The target is a helix-turn-helix protein.

Target sequence: MNNNTSLEQSIVKRLSEYRRLSGVTQEELATRIGTKQPVISEFERMMNPPTLGFIERVANALGVEIKIRIQPGHTDDIYGGS

Starting minibinder sequence: MEEFIEVRYLVPIIIEGPGGSPPLYSNAYLNLPVPKSNPKRRDFRKEVSLKRKISAEEKSSSFAEYIFRIAKEELKAQAQ

Co-folded model of the target and the binder:
């Protein structure tokens, strides 16, 4: 399908920022999730597109809620750059 | 035959922590093919919270695929 990578970049960036601001290390987050620190490092570096389930596990481990809004943009119609 | 156009939507992503801390957010975008005849294409709005029930099948999809599917289904429903 279309790959709107900005969606994944934005959510991973904000979750990574929240982890850092909370004083939680990658190793501690990995322990909370039940995985290893390199998995968190790869997630934050966007080595692979994360699954919804993994994002949910990170959010739960950090105690945060994720809300997504979809609303009209600045340009309504995009068809081929004309 | 139905004509489709690609519409770009703004997608704010909001991370809310406990204790009344200011939320973190950033804006992302979603490009969605929409029927030109759809009257809601310019007015579409939807909020999704990941604390809602998420099926085992949905958990294995990418985040972008999940949001794309929800937007497509909801835009069609709102056009009713």
């Amino acid at each position: 399908m279309n790959n709107n990578t900005s969606l994944e970049q934005s959510i991973v960036k904000r979750l990574s920022e929240y982890r850092r601001l909370s004083g939680v290390t990658q190793e501690e987050l990995a322990t909370r999730i039940g995985t290893k620190q390199p998995v968190i490092s790869e997630f934050e570096r966007m080595m692979n597109p994360p699954t919804l389930g993994f994002i949910e596990r990170v959010a739960n481990a950090l105690g945060v809620e994720i809300k997504i809004r979809i609303q009209p943009g600045h340009t309504d119609d995009i068809y081929g750059g004309s | 035959m139905e004509e489709f156009i690609e519409v770009r939507y703004l997608v704010p992503i909001i991370i809310e922590g406990p204790g009344g801390s200011p939320p973190l957010y950033s804006n992302a975008y979603l490009n969605l093919p929409v029927p030109k005849s759809n009257p809601k294409r310019r007015d579409f709005r939807k909020e999704v919270s990941l604390k809602r029930k998420i099926s085992a099948e949905e958990k294995s999809s990418s985040f972008a695929e999940y949001i794309f599917r929800i937007a497509k289904e909801e835009l069609k429903a709102q056009a009713q």

All structures and effects described here come from computational prediction, not from measurement.

The first design swaps binder I to R at position 5, L to R at 24 and E to F at 47, and its affinity probably sinks far below the running best, the starting sequence. On the binder's second strand, L24 lies against target E17, Y18 and L21. Arginine forms a salt bridge with E17 but leaves Y18, while F47 gives up a salt bridge to target R69. Putting charge on a partly hydrophobic patch may be costly, though the swaps are not tested separately.

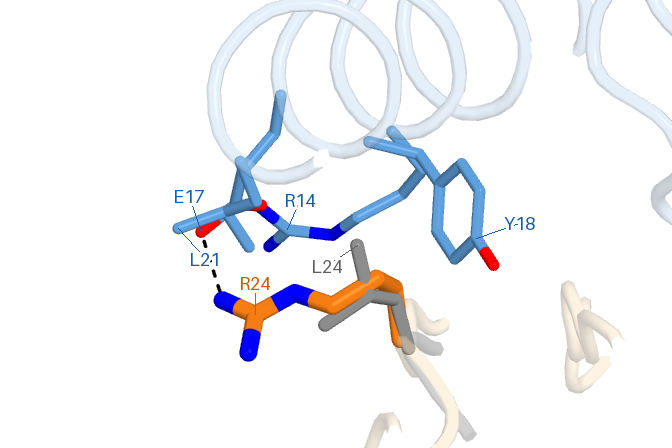
Binder L to R at position 24 near target R14, E17, Y18 and L21, with the old side chain gray, the new one orange and the target blue. Only one of the repeated predictions is pictured each time, with dashes for its possible hydrogen bonds; a bond that most other predictions lack is treated as absent in the text.

Should the binder take N to D at position 27, E to M at 47 and K to E at 59, the target is predicted to be held more weakly. In the first helix, position 59 trades a salt bridge with target E56 for one with R57. M47 still touches target R69 but cannot pair with its charge, a possible source of the loss.

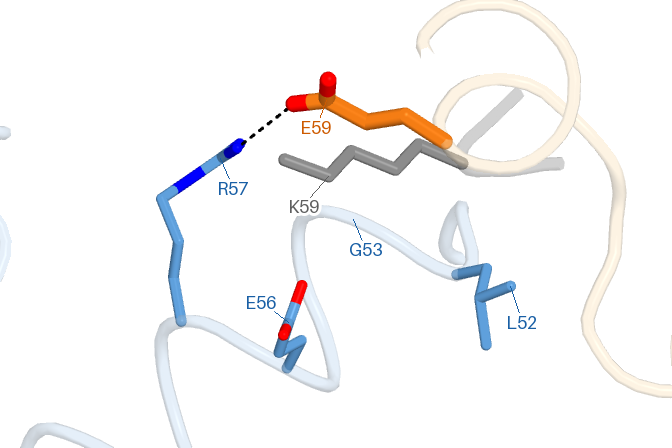
Binder K to E at position 59, with target G53, E56 and R57.

With P to Y at position 12, R to I at 41 and K to R at 59, the binder is expected to perform like the running best. Y12 retains the backbone hydrogen bond to target R69, R59 preserves the salt bridge to target E56, and position 41 has no stable contact either way. Similar contacts fit the similar result.

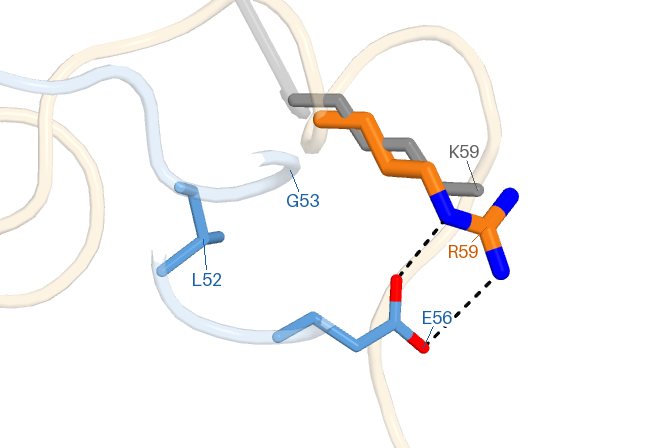
Binder K to R at position 59, with target L52, G53 and E56.

Grafting V to L at position 11, A to Y at 28 and F to H at 63 onto the running best greatly loosens its predicted grip. F63, in the binder's second helix, nestles among target L7, E8, I11, I55 and I68, whereas histidine finds no lasting contact. L11 and Y28 still reach the target, so the more polar ring at this largely hydrophobic site is the likeliest cause.

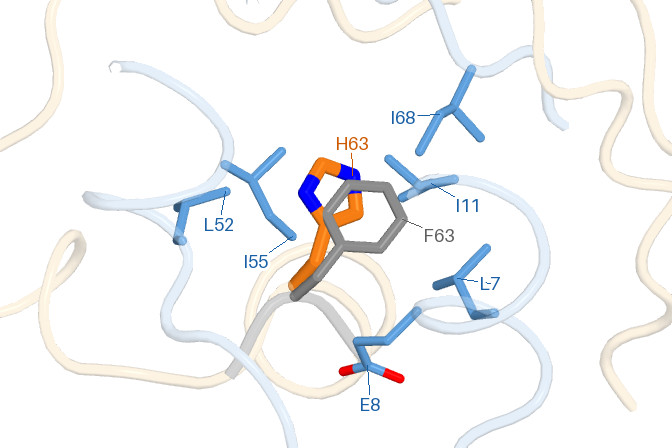
Binder F to H at position 63, with target L7, I11, I55 and I68.

Swapping E to L at position 6, L to R at 10 and L to N at 50 is likely to be very detrimental to binding. The binder's loop residue L50 rests on target L52, I66 and I68. Asparagine hydrogen-bonds to the I66 backbone but abandons L52 and I68. Although R10 adds a hydrogen bond to target H74, the new polar contacts seem a poor exchange for buried hydrophobic surface.

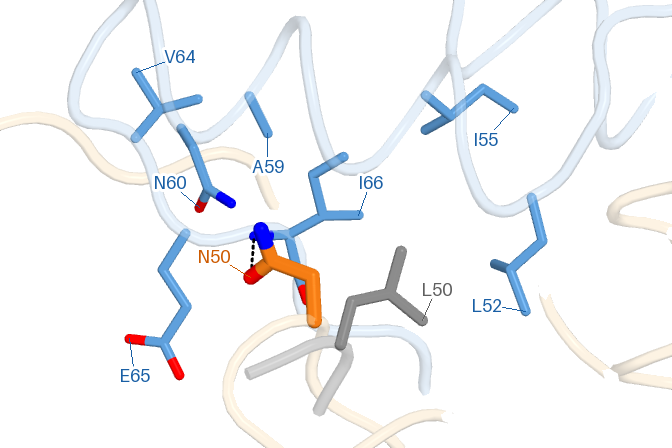
Binder L to N at position 50, with target L52, I55, E65 and I66.

With R to Q at position 8, N to L at 31 and L to F at 50, affinity probably stays level with the running best. Unlike asparagine, F50 keeps the leucine's hydrophobic partners and adds target I55, suggesting that the site accepts a larger nonpolar group. Elsewhere, Q8 gains a backbone hydrogen bond to target G73, L31 loses one to target N4, and binder E47 loses its salt bridge. The starting sequence remains the running best.

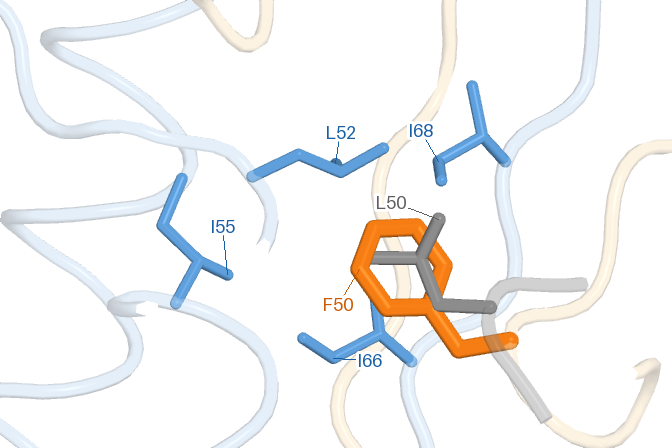
Binder L to F at position 50, with target L52, I55, I66 and I68.

Should E to W at position 47, E to W at 58 and S to N at 61 be adopted, the target is expected to be held far more weakly. Originally, binder E47 pairs with target R69, E58 grazes target L52, and S61 bonds to the L52 backbone. The variant cannot be placed reliably on the target, so contacts cannot explain the drop.

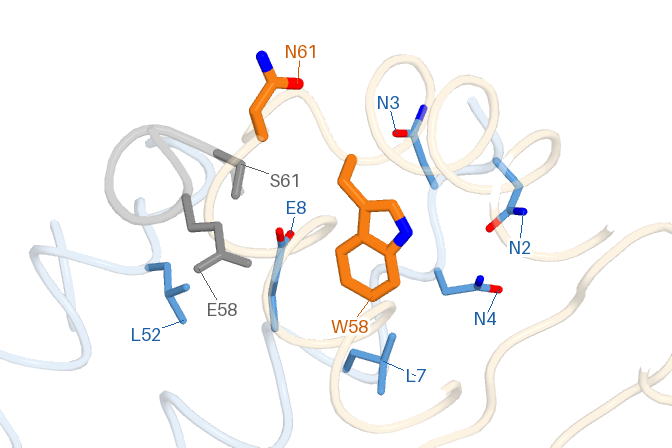
Binder E to W at position 58 and S to N at 61, overlaid on the earlier pose near target L7, E8 and L52.

Given E to P at position 6, P to E at 12 and D to L at 43, the binder underperforms the running best in the prediction. E12 keeps the backbone bond to target R69 but forms no salt bridge and loses the proline's packing against R69 and Q71. L43 gains contact with target P72 and I78, yet binder V11, L24 and L50 all lose hydrophobic contacts. Proline at 6 may disturb the first strand.

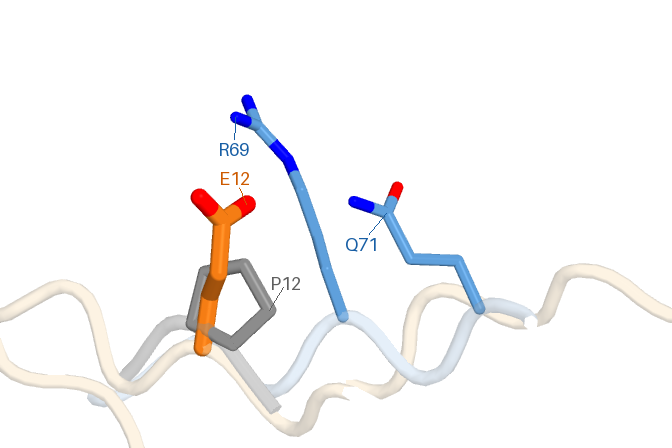
Binder P to E at position 12, with target R69 and Q71.

Introducing S to G at position 26, R to Y at 41 and S to P at 62 sharply weakens the modelled grip. In the running best, S26 touches target R14, and S62 sits just before the binder's second helix, brushing target E8 and L52. Proline could constrain that junction, but the variant's placement is too uncertain to tell.

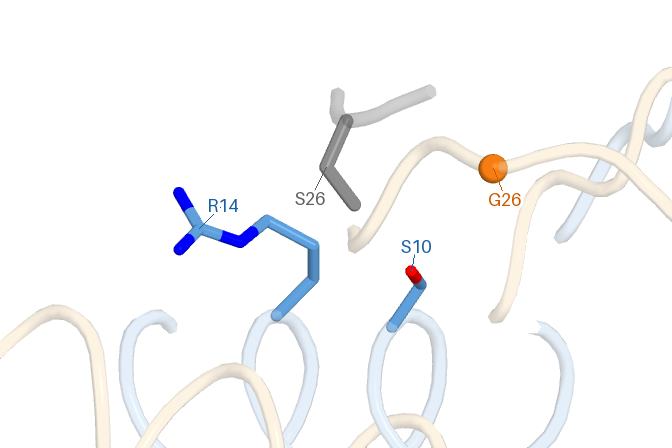
Binder S to G at position 26, overlaid on the earlier pose near target S10 and R14.

The combination of I to Y at position 5, A to S at 28 and F to N at 63 is likely to harm binding severely. No trustworthy arrangement of the complex emerges. Still, the swaps put polar groups where binder A28 and F63 meet target L7, and the result echoes the histidine design in suggesting that position 63 needs a hydrophobic side chain.

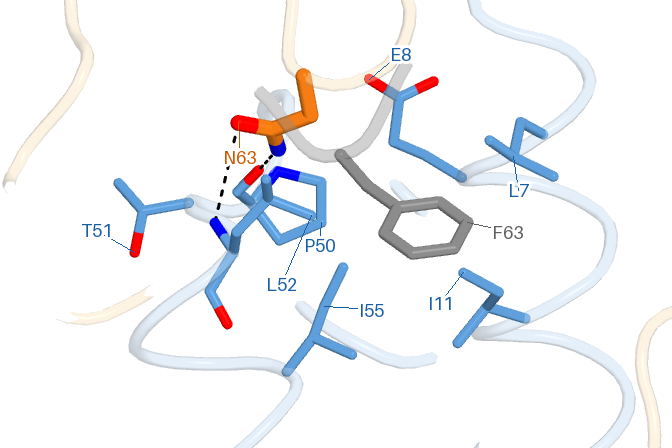
Binder F to N at position 63, with target L7, E8, I11 and I55.

With P to E at position 12, K to I at 53 and S to L at 61, affinity probably rises above the running best. This time E12 forms a salt bridge with target R69 alongside its backbone bond. I53 makes no stable contact, L61 retains the backbone bond to target L52, and binder N27 gains a hydrogen bond to target S10. The charge pair plausibly helps, but E12 also appeared in a weaker design, so its companions matter. All three swaps enter the running best.

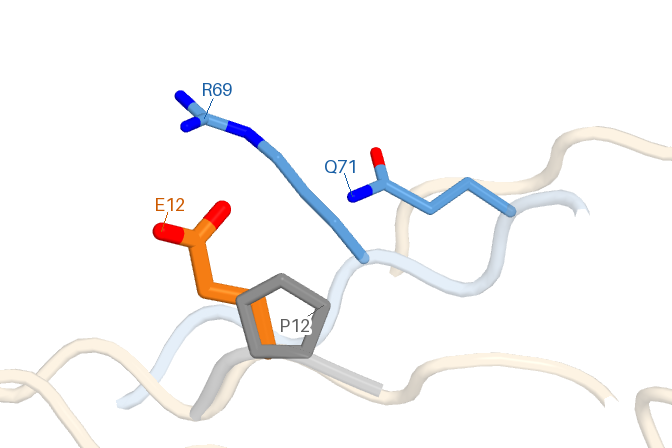
Binder P to E at position 12, shown beside target R69 and Q71.

Should this new running best take E to Q at position 12, Y to D at 29 and E to Y at 47, the target is predicted to be held about equally tightly. Both binder salt bridges to target R69 disappear, but Q12 hydrogen-bonds to it and Y47 lies against it and target K67. Neither charge pair appears indispensable when other contacts take its place. These swaps are not kept.

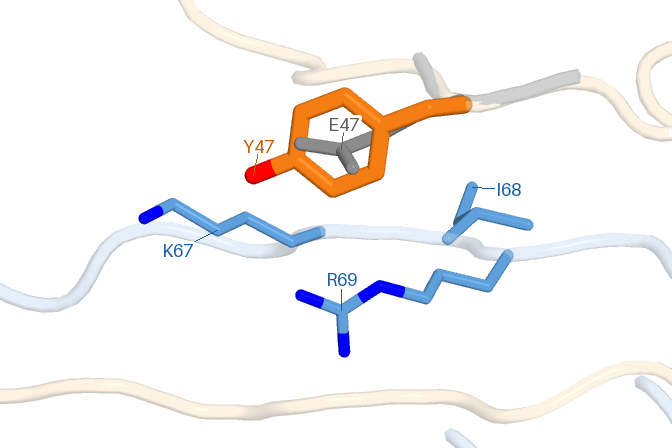
Binder E to Y at position 47, with target K67, I68 and R69.

Carrying I to L at position 13, S to G at 26 and A to S at 64, the binder is predicted to outperform the running best. L13, on the first strand, keeps target S10 and I11 and also reaches I68. S64 adds a hydrogen bond to target E8, and binder F63 gains target L52. Tighter hydrophobic packing and the added bond may explain the gain. G26 only skims target R14, and its presence here shows that glycine need not have caused the earlier large drop. This becomes the running best.

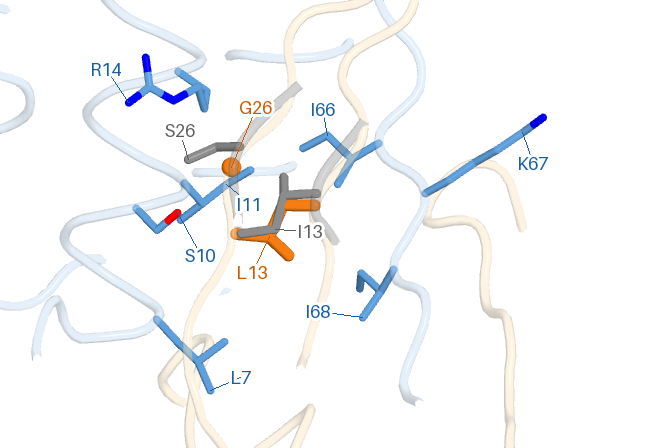
Binder I to L at position 13 and S to G at 26, with target S10, I11, R14 and I68.

Grafting on I to V at position 15, R to I at 42 and S to I at 62 loosens the computed grip. Binder I15 spans target R14, L15, Y18, V64 and I66, and the shorter valine loses R14 and I66. I62 cannot make the serine's hydrogen bond to target E8. Either loss could account for the decline.

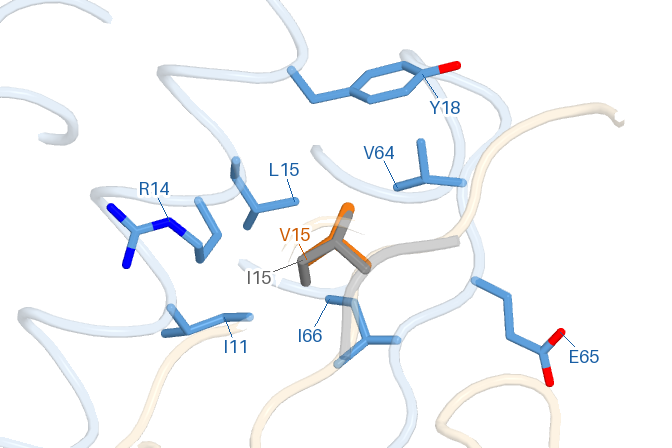
Binder I to V at position 15, with target R14, L15, Y18, V64 and I66.

Swapping E to D at position 12, R to Q at 45 and E to I at 47 is likely detrimental to binding. D12 preserves its salt bridge to target R69, but I47 only packs against that arginine, and Q45 loses contact with target P72. Since the design with Y47 held level without the charge, the missing bridge is at best a partial explanation.

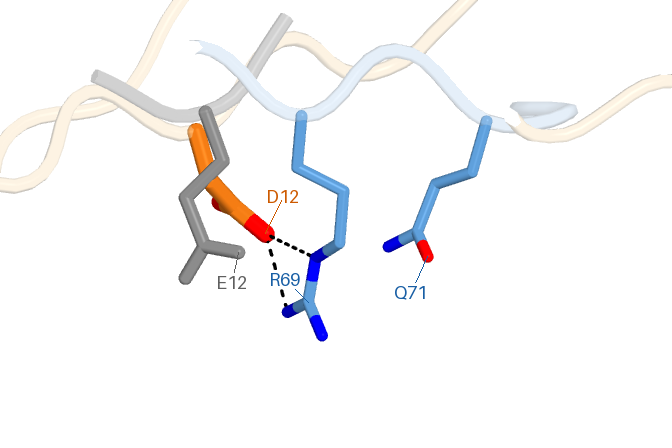
Binder E to D at position 12, with target R69 and Q71.

With E to L at position 12, I to F at 15 and K to F at 59, affinity probably falls far below the running best. L12 offers target R69 no polar side chain, and F15 gains target I11 but leaves Y18, while F59 retains its contacts with target G53. Binder V11, K51 and S64 also lose contacts, so the bulky ring at 15 may shift the whole fit.

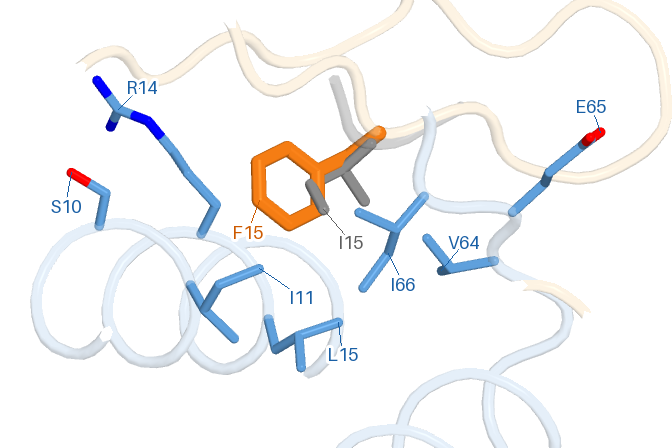
Binder I to F at position 15, with target I11, R14, L15, V64 and I66.

Should I to A at position 14, G to Y at 17 and G to H at 26 be adopted, the modelled hold on the target is far weaker. A14 keeps its backbone bond to target K67 but is too short to pack against it. Y17 settles on target Y18 and V64, and H26 on target S10, while binder L24 loses target E17 and Y18. Large residues replacing glycines may crowd this edge of the interface.

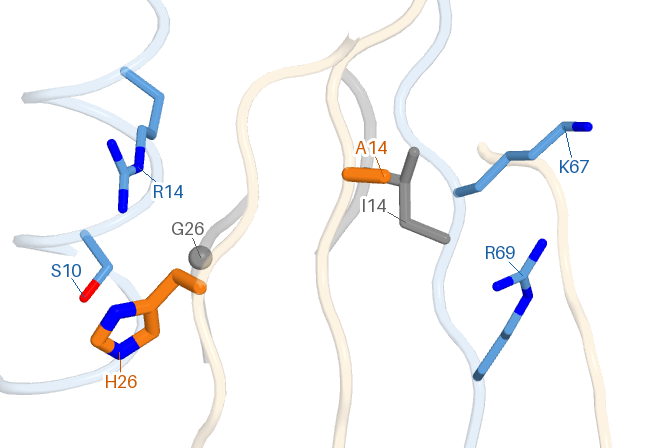
Binder I to A at position 14 and G to H at 26, with target S10, R14 and K67.

The best design overall carries P to E at position 12, I to L at 13, S to G at 26, K to I at 53, S to L at 61 and A to S at 64. It has a confidently modelled interface and is predicted to bind better than the starting sequence.

Final sequence: MEEFIEVRYLVELIIEGPGGSPPLYGNAYLNLPVPKSNPKRRDFRKEVSLKRIISAEEKSLSFSEYIFRIAKEELKAQAQ

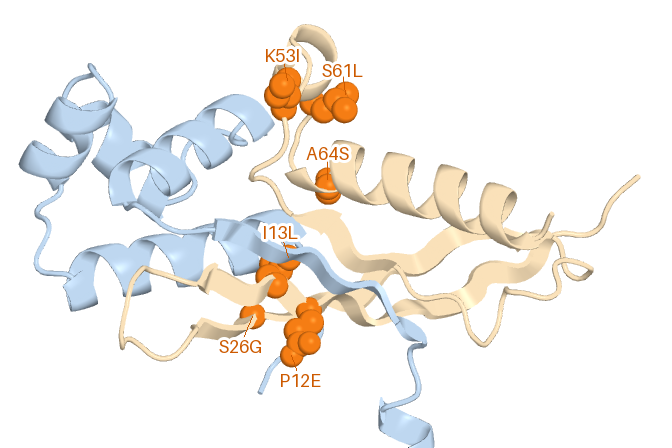
The final complex, with the target pale blue, the binder pale orange and side chains that differ from the start as orange spheres.

The predictions favor a binder whose first and third strands pair through backbone hydrogen bonds with the target strand running from E65 to Q71. Beside that pairing, they favor hydrophobic side chains: phenylalanine at binder position 63 and leucine at 13 against target I11 and I68, leucine or phenylalanine at 50 against target L52 and I66, and isoleucine at 15 and leucine at 24 around target Y18.

At the edges, the predictions favor serines at binder positions 62 and 64 to hydrogen-bond with target E8, and glutamates at 12 and 47 facing target R69, although glutamine and tyrosine there are tolerated together. They disfavor polar residues at 24, 50 and 63, a smaller or bulkier residue at 15, and trimming 14 while enlarging the glycines at 17 and 26. Because every design changes several residues at once, each of these preferences remains an inference.